A binder for this site on Legionella glutathione peroxidase faces a mixed chemical problem. Aromatic and other oily side chains sit beside polar groups and stretches of loop backbone. Covering oily surface is generally favorable, but polar atoms that lose their water need new partners.

The target sequence is: MNTKYHSIYEVPVEKMDGSQIDLKPYQNQVMLIVNVASRCGFTPQYAELEALQHDYKEKGFSVLGFPCNQFFHQEPGNHDEIKAFAESCYRVTFPLFAKIDVKGSNQAPLYEYLVKNVKKRPLKFVPWNFTKFLVDTQGNVLKQYLPMASFKKIRQEIESLLPHS

The starting binder is a nanobody: QVQLQESGGGLVQPGGSLRLSCTASESILRLFFIGWYRQISGKERELVARIYTAADYTDYSDSVKGRFTITRDNTKNTVYLQMNSLKRGDTAVYYCNAMDPGYPRAREIWGQGTQVTVSS

Modelled complex:
């Protein structure tokens, strides 16, 4: 498998309703791309992710959440159940996309692109739920964060990429 | 609740070798990572070596690279730290450490520690 895409904005993603889009709507925004799960010890990070969304959405930022069941089956629900949980328990307003694979033979094109193109990473793969990728306003995949990475540091790096942070 | 039990510490001369073991009370495949920290007297705990279990990837602190090797035996729920070319500066309490990513909240888990003393 090789990347067929010249930029992250060409990469197809699937919405929870089954419709397919690309990431062109997120051009000129900072993105934090996160694989998520509802039954993980890191699931409380939904609150921190929503805080980032709330604080920075008006300044050109979005969290993009991708449910994934590959890490110890911690996301077994269907799309309605996943969405209901995120909204009711954590008041999530950032986009949640269709459930995908982030590793293995059925790895989603977005995650193949992220892993291949990330400039700074502690690992060469997605090691667990709530791994994060930071993408600048020009679509460069700058950094990977492990699940336990400091949200204070993530926030500082987001602010450094925004024009009025 | 996953529990960790270390063994294998002791007294060894400089240049010598020692192997530490850490046995988990449950499958280590359920853990995000498992490995070793150490606490040198008067200092904070520092990472020695760690295995990220899903990826089978190992990470070492710079101070032990080339001298220490972490391995695992999944059927025994055990990780090992082979320590070669030991120096007096390696004298510390060695702690097995893991991250249990289980619902509802990820928990960092520590063993009781085992003393390694490098002295002539």
């Amino acid at each position: 498998m090789n990347t067929k895409y010249h930029s992250i904005y060409e990469v197809p993603v699937e919405k929870m309703d089954g419709s397919q889009i690309d990431l062109k709507p997120y051009q000129n925004q900072v993105m934090l791309i996160v694989n998520v799960a509802s039954r993980c010890g890191f699931t409380p990070q939904y609150a921190e992710l929503e805080a980032l969304q709330h604080d920075y959405k008006e300044k050109g930022f979005s969290v993009l959440g991708f449910p994934c069941n590959q890490f110890f089956h911690q996301e077994p629900g269907n799309h309605d159940e996943i969405k209901a949980f995120a909204e009711s328990c954590y008041r999530v307003t950032f986009p949640l996309f269709a459930k995908i694979d982030v590793k293995g033979s059925n790895q989603a094109p977005l995650y193949e692109y992220l892993v291949k193109n990330v400039k700074k990473r502690p690992l060469k793969f997605v090691p667990w739920n709530f791994t994060k990728f930071l993408v600048d306003t020009q679509g460069n995949v700058l950094k990977q964060y492990l699940p336990m990475a400091s949200f204070k540091k993530i926030r500082q790096e987001i602010e450094s990429l925004l024009p009025h942070s | 609740q996953v529990q960790l039990q270390e063994s294998g510490g002791g007294l060894v001369q400089p240049g010598g070798s020692l192997r530490l073991s850490c046995t988990a009370s449950e499958s280590i495949l359920r853990l995000f990572f498992i490995g070793w920290y150490r606490q040198i007297s008067g200092k904070e705990r520092e990472l020695v070596a760690r295995i990220y279990t899903a990826a089978d990837y190992t990470d070492y602190s710079d101070s032990v690279k080339g001298r220490f090797t972490i391995t695992r035996d999944n059927t025994k729920n055990t990780v090992y730290l082979q320590m070669n070319s030991l120096k007096r500066g390696d004298t510390a309490v060695y702690y097995c450490n893991a991250m249990d990513p289980g619902y509802p909240r990820a928990r960092e888990i520590w063993g009781q520690g085992t003393q390694v003393t490098v002295s002539s």

Every structure and every effect on binding here comes from computation, not measurement. Residues are numbered sequentially along each chain, not by an antibody scheme. Each variant mutates the binder's loops (CDR1 to CDR3) and is compared with its parent, the best design so far.

Q: What does A55L do in CDR2?

A: Predicted binding is weaker. The parent's alanine rests against target F125, whereas the leucine variant cannot be placed reliably on the target. There may be too little room for a larger side chain.

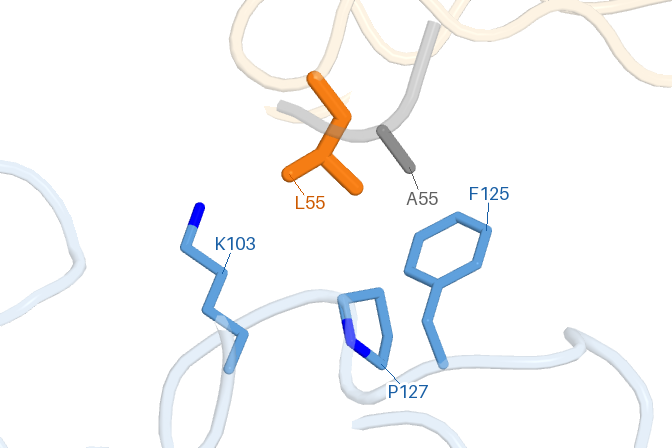
A55L near target K103, F125 and P127, with the old side chain gray, the new one orange and target residues blue. In every panel, a dashed line is a polar contact in that particular model; the text goes by what most predictions agree on, which may be fewer bonds.

Q: How does R30A/Y52K, spanning CDR1 and CDR2, fare?

A: The pair is predicted to destabilize the complex greatly. In the parent, R30 lies against target F72, and Y52 against target L123 and L146. The variant's binding mode is uncertain. Trimming one side chain and putting a charge beside leucines could both hurt, but their effects cannot be separated.

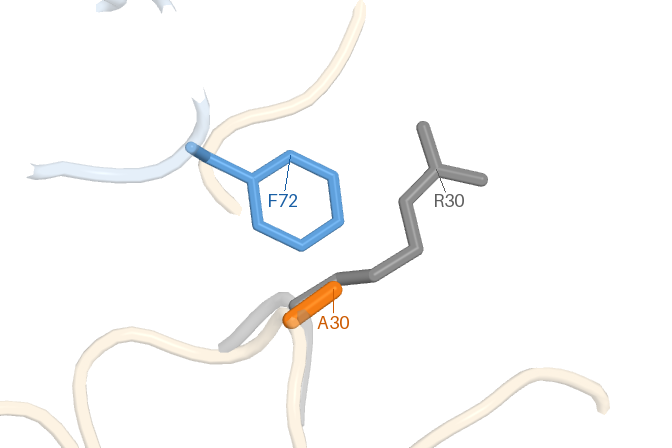
R30A beside target F72, with the variant laid onto the parent's pose.

Q: What about Y52W in CDR2?

A: This weakens predicted binding. Tryptophan keeps the aromatic character of the tyrosine that meets target L123 and L146, yet no dependable arrangement emerges. Its larger ring system may fit poorly.

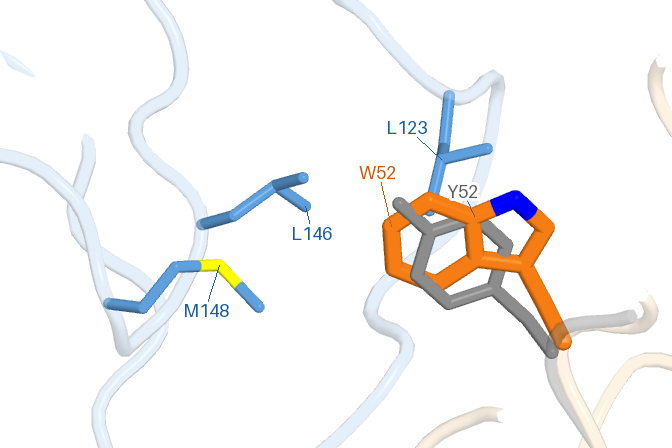
Y52W with target L123, L146 and M148.

Q: What happens with L31W in CDR1?

A: Predicted binding is about the same, and the starting design remains the parent. The leucine only grazes target W128, and the tryptophan finds no consistent partner, so its extra surface apparently goes unused.

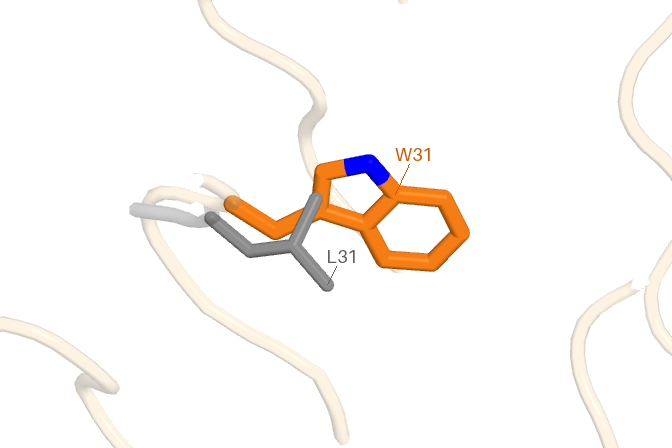
L31W, with no target residue close enough to be drawn.

Q: And F32V, next along CDR1?

A: Predicted binding is much stronger, and this variant becomes the parent. The phenylalanine touches target F42, P127, W128, P147 and M148, while valine keeps only W128. CDR2 adjusts too: binder Y52 gains target F125 and P127, and binder A54 trades target W128 for P127. Perhaps the bulky ring prevents the neighboring loop from settling. Touching more residues does not necessarily mean fitting better.

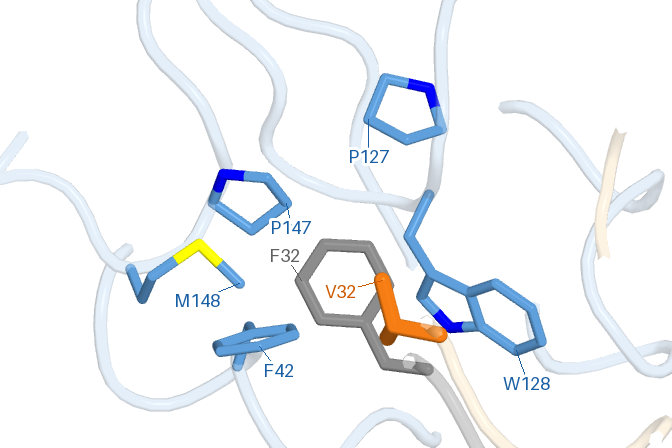
F32V among target F42, P127, W128, P147 and M148.

Q: What does M99W/Y103Q do in CDR3?

A: It leaves predicted binding essentially unchanged and is not kept. Binder position 99 still meets target F42 and M148, and position 103 still lies along target R39 and C40, despite quite different side chains.

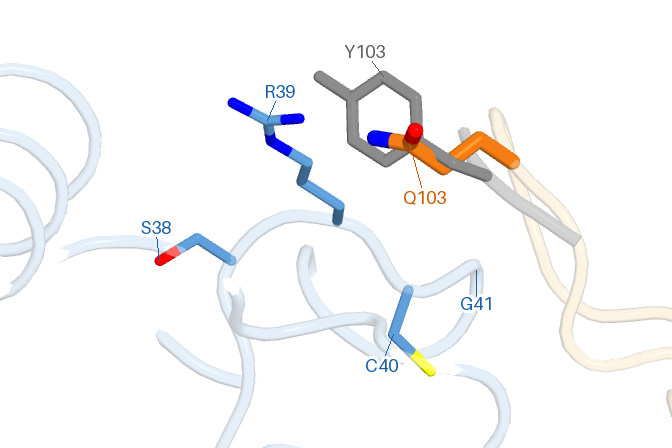
Y103Q beside target S38, R39, C40 and G41.

Q: How does G102S in CDR3 compare?

A: Predicted binding holds level, so the parent stays. The glycine brushes target G41 and Q74, and the serine does likewise while also skimming target C40. Its hydroxyl appears to find no useful role.

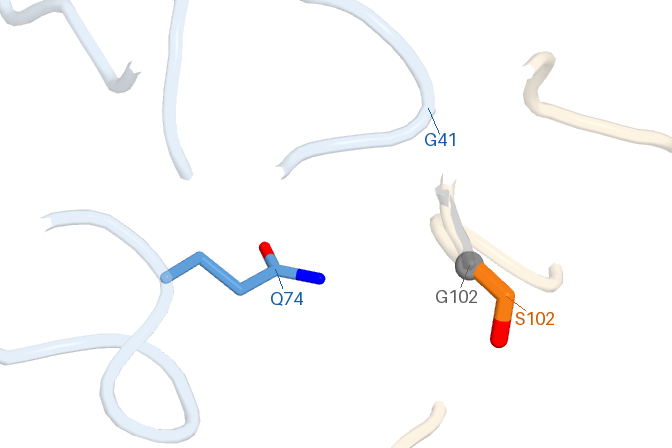
G102S near target G41 and Q74.

Q: What follows from R30D, a charge reversal in CDR1?

A: Predicted binding is far weaker. Aspartate still touches target F72, as arginine does, but binder A54 loses target P127. Arginine can lay a long flank and a positive charge against an aromatic ring, and a short, negative side chain is probably a poor substitute.

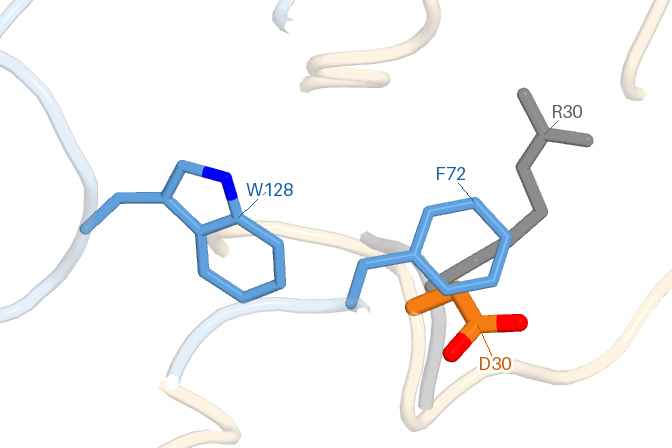
R30D with target F72 and W128.

Q: What comes of P101T/G102S in CDR3?

A: The pair is predicted to stabilize the complex greatly, giving a new parent. Like the proline, threonine hydrogen-bonds through its backbone to target Q74 and the backbone of target G41, and it touches target W128. It gives up target F42 but adds a side-chain hydrogen bond to Q74. Binder S102 only skims target G41.

Elsewhere, binder L29 reaches target F72, binder V32 picks up target F42, binder A54 moves from target P127 to W128, and binder Y57 loses target L123. Since G102S alone changes little, P101T is the likely driver, perhaps through its new hydrogen bond, though the mutations could cooperate.

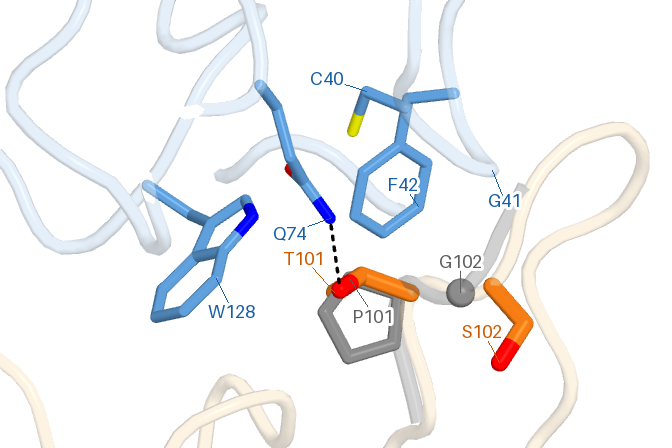
P101T/G102S with target C40, G41, F42, Q74 and W128.

Q: Further along CDR3, what does P104R do?

A: It is predicted to destabilize the complex. Both residues make only glancing contact with target G41 and P44, but their neighbors change. Binder T101 gains target F42 and loses its backbone bond to target Q74, while binder Y103 leaves target C40 and T43. Proline's rigid ring may help shape the loop.

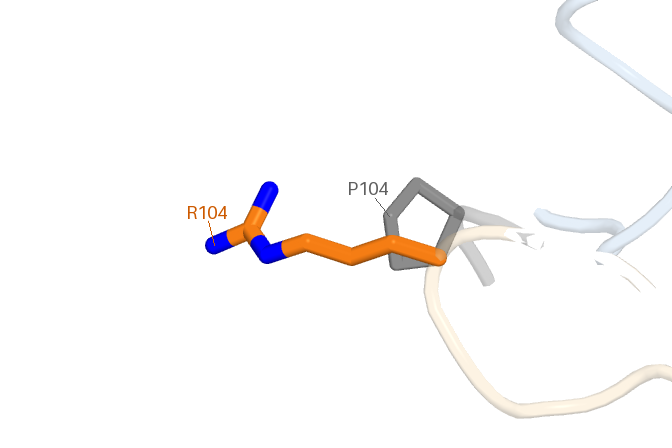
P104R, with no target residue near enough to appear.

Q: How does A54P/Y103F, in CDR2 and CDR3, turn out?

A: Predicted binding weakens sharply. The parent's A54 sits against target F71 and W128, and its Y103 against target R39, C40 and T43. The variant has no trustworthy placement to compare. Proline might distort CDR2, but neither mutation is tested alone.

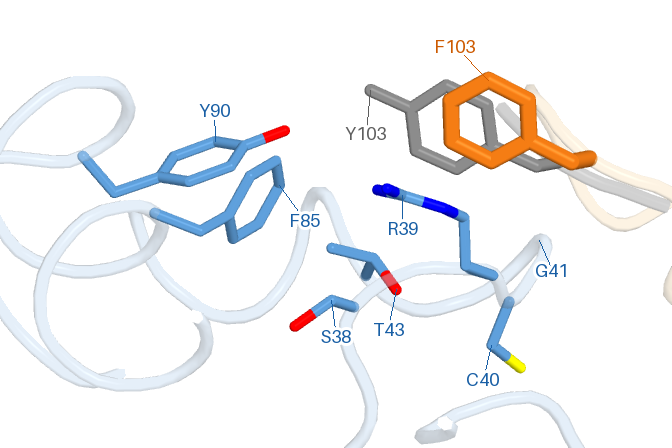
Y103F with target S38, R39, C40, G41, T43, F85 and Y90.

Q: What about Y52L/A106P, in the same loops?

A: The modelled complex is much less stable. Leucine retains target L123 and F125 but misses P127, which the tyrosine reaches. Proline still touches target G41 and F42, but alanine's backbone hydrogen bond to G41 disappears, consistent with proline having no amide hydrogen. Either loss could matter.

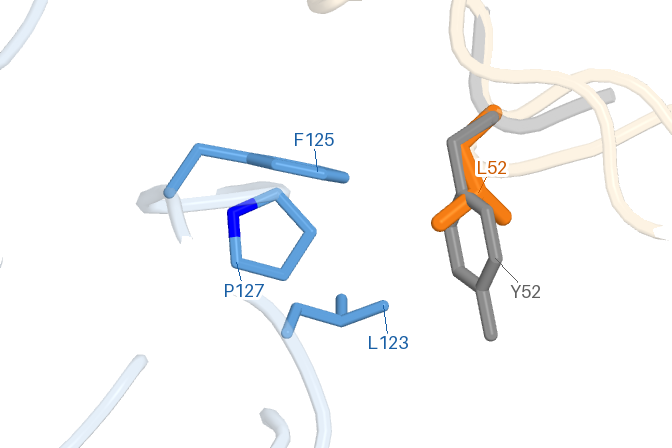
Y52L beside target L123, F125 and P127.

Q: What happens with R30Y/L31D in CDR1?

A: A large drop in predicted binding follows. In the parent, R30 meets target F72 and L31 grazes target W128, but the variant's position is too uncertain for contacts to explain the result. Removing a positive charge and adding a negative one near these rings may both contribute.

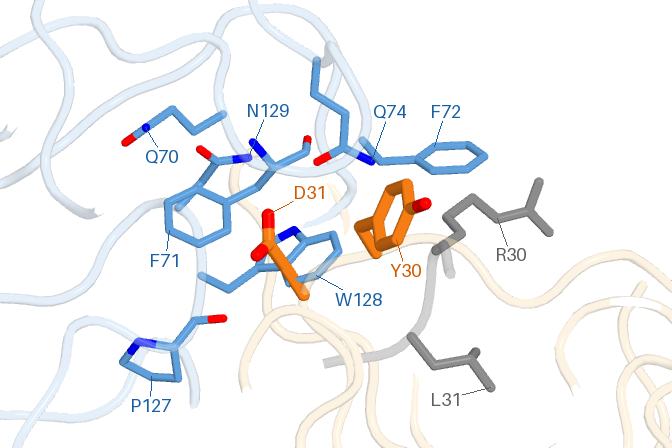
R30Y/L31D laid onto the parent's pose, with target Q70, F71, F72, Q74, P127, W128 and N129.

Q: What is the effect of A106I in CDR3?

A: Predicted binding is weaker. Isoleucine keeps alanine's contacts with target G41 and F42, yet, like proline, it loses the backbone bond to G41. Its branched bulk may hold the backbones apart.

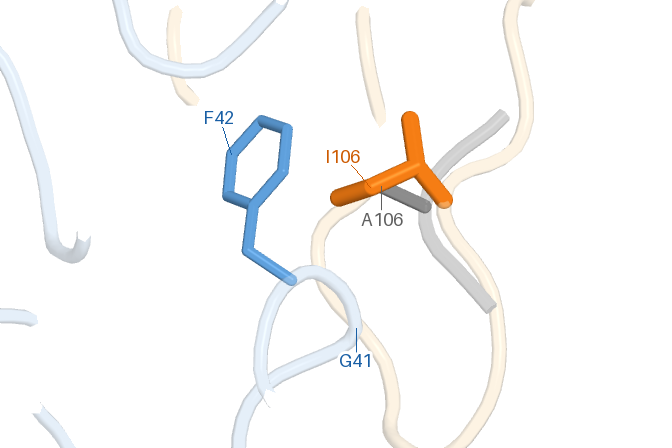
A106I next to target G41 and F42.

Q: Back in CDR1, how does R30K fare?

A: There is little change in predicted binding, and the parent keeps arginine. Lysine lies against the same target residue, F72. Set beside the aspartate result, this suggests that length, positive charge or both matter more than arginine's particular tip.

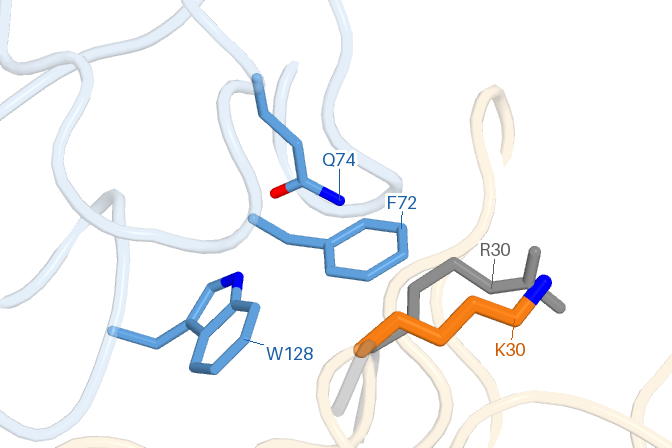
R30K with target F72, Q74 and W128.

Q: What does Y103L do in CDR3?

A: Predicted binding is comparable to the parent's, and the mutation is not carried forward. Leucine keeps target R39 and C40 but loses T43. Binder T101 gains target F42 and drops its backbone bond to target Q74. The same shift occurs with P104R, so it probably cannot explain that variant's decline on its own.

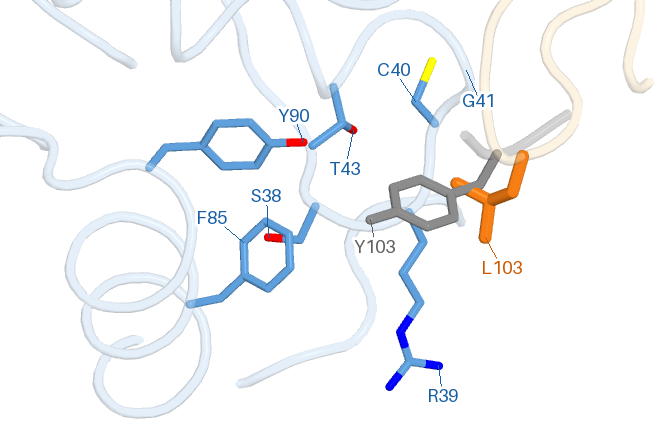
Y103L with target S38, R39, C40, G41, T43, F85 and Y90.

The best design overall carries F32V/P101T/G102S, with a confidently modelled interface and much stronger predicted binding than the start.

Its sequence is: QVQLQESGGGLVQPGGSLRLSCTASESILRLVFIGWYRQISGKERELVARIYTAADYTDYSDSVKGRFTITRDNTKNTVYLQMNSLKRGDTAVYYCNAMDTSYPRAREIWGQGTQVTVSS

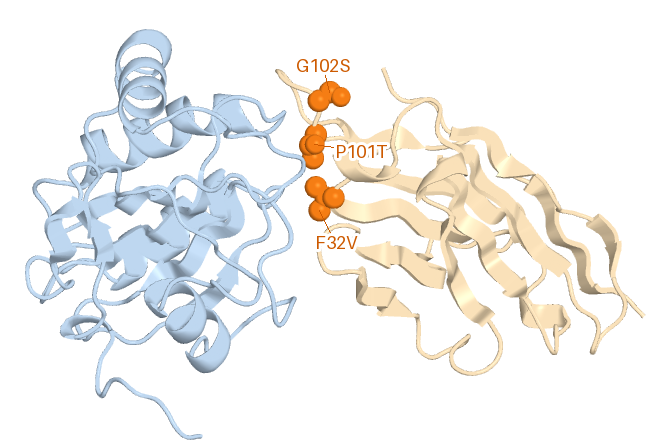
The final complex, with the target pale blue, the binder pale orange and side chains that differ from the start as orange spheres.

Against the target's aromatic surface, the predictions favor a compact hydrophobic residue at binder position 32, beside target F42 and W128, and a long, positive one at 30, against target F72. In CDR2, they favor tyrosine at 52 across target L123, F125 and P127, with alanines retained at 54 and 55.

In CDR3, they favor threonine at 101, hydrogen-bonded to target Q74, proline at 104 and alanine at 106, with the backbones of 101 and 106 both bonded to target G41. Binder positions 99, 102 and 103 appear more tolerant. The changes to avoid, by these predictions, are aspartate at 30, extra bulk at 32, 52 or 55, and substitutions at 106 that cost its backbone bond.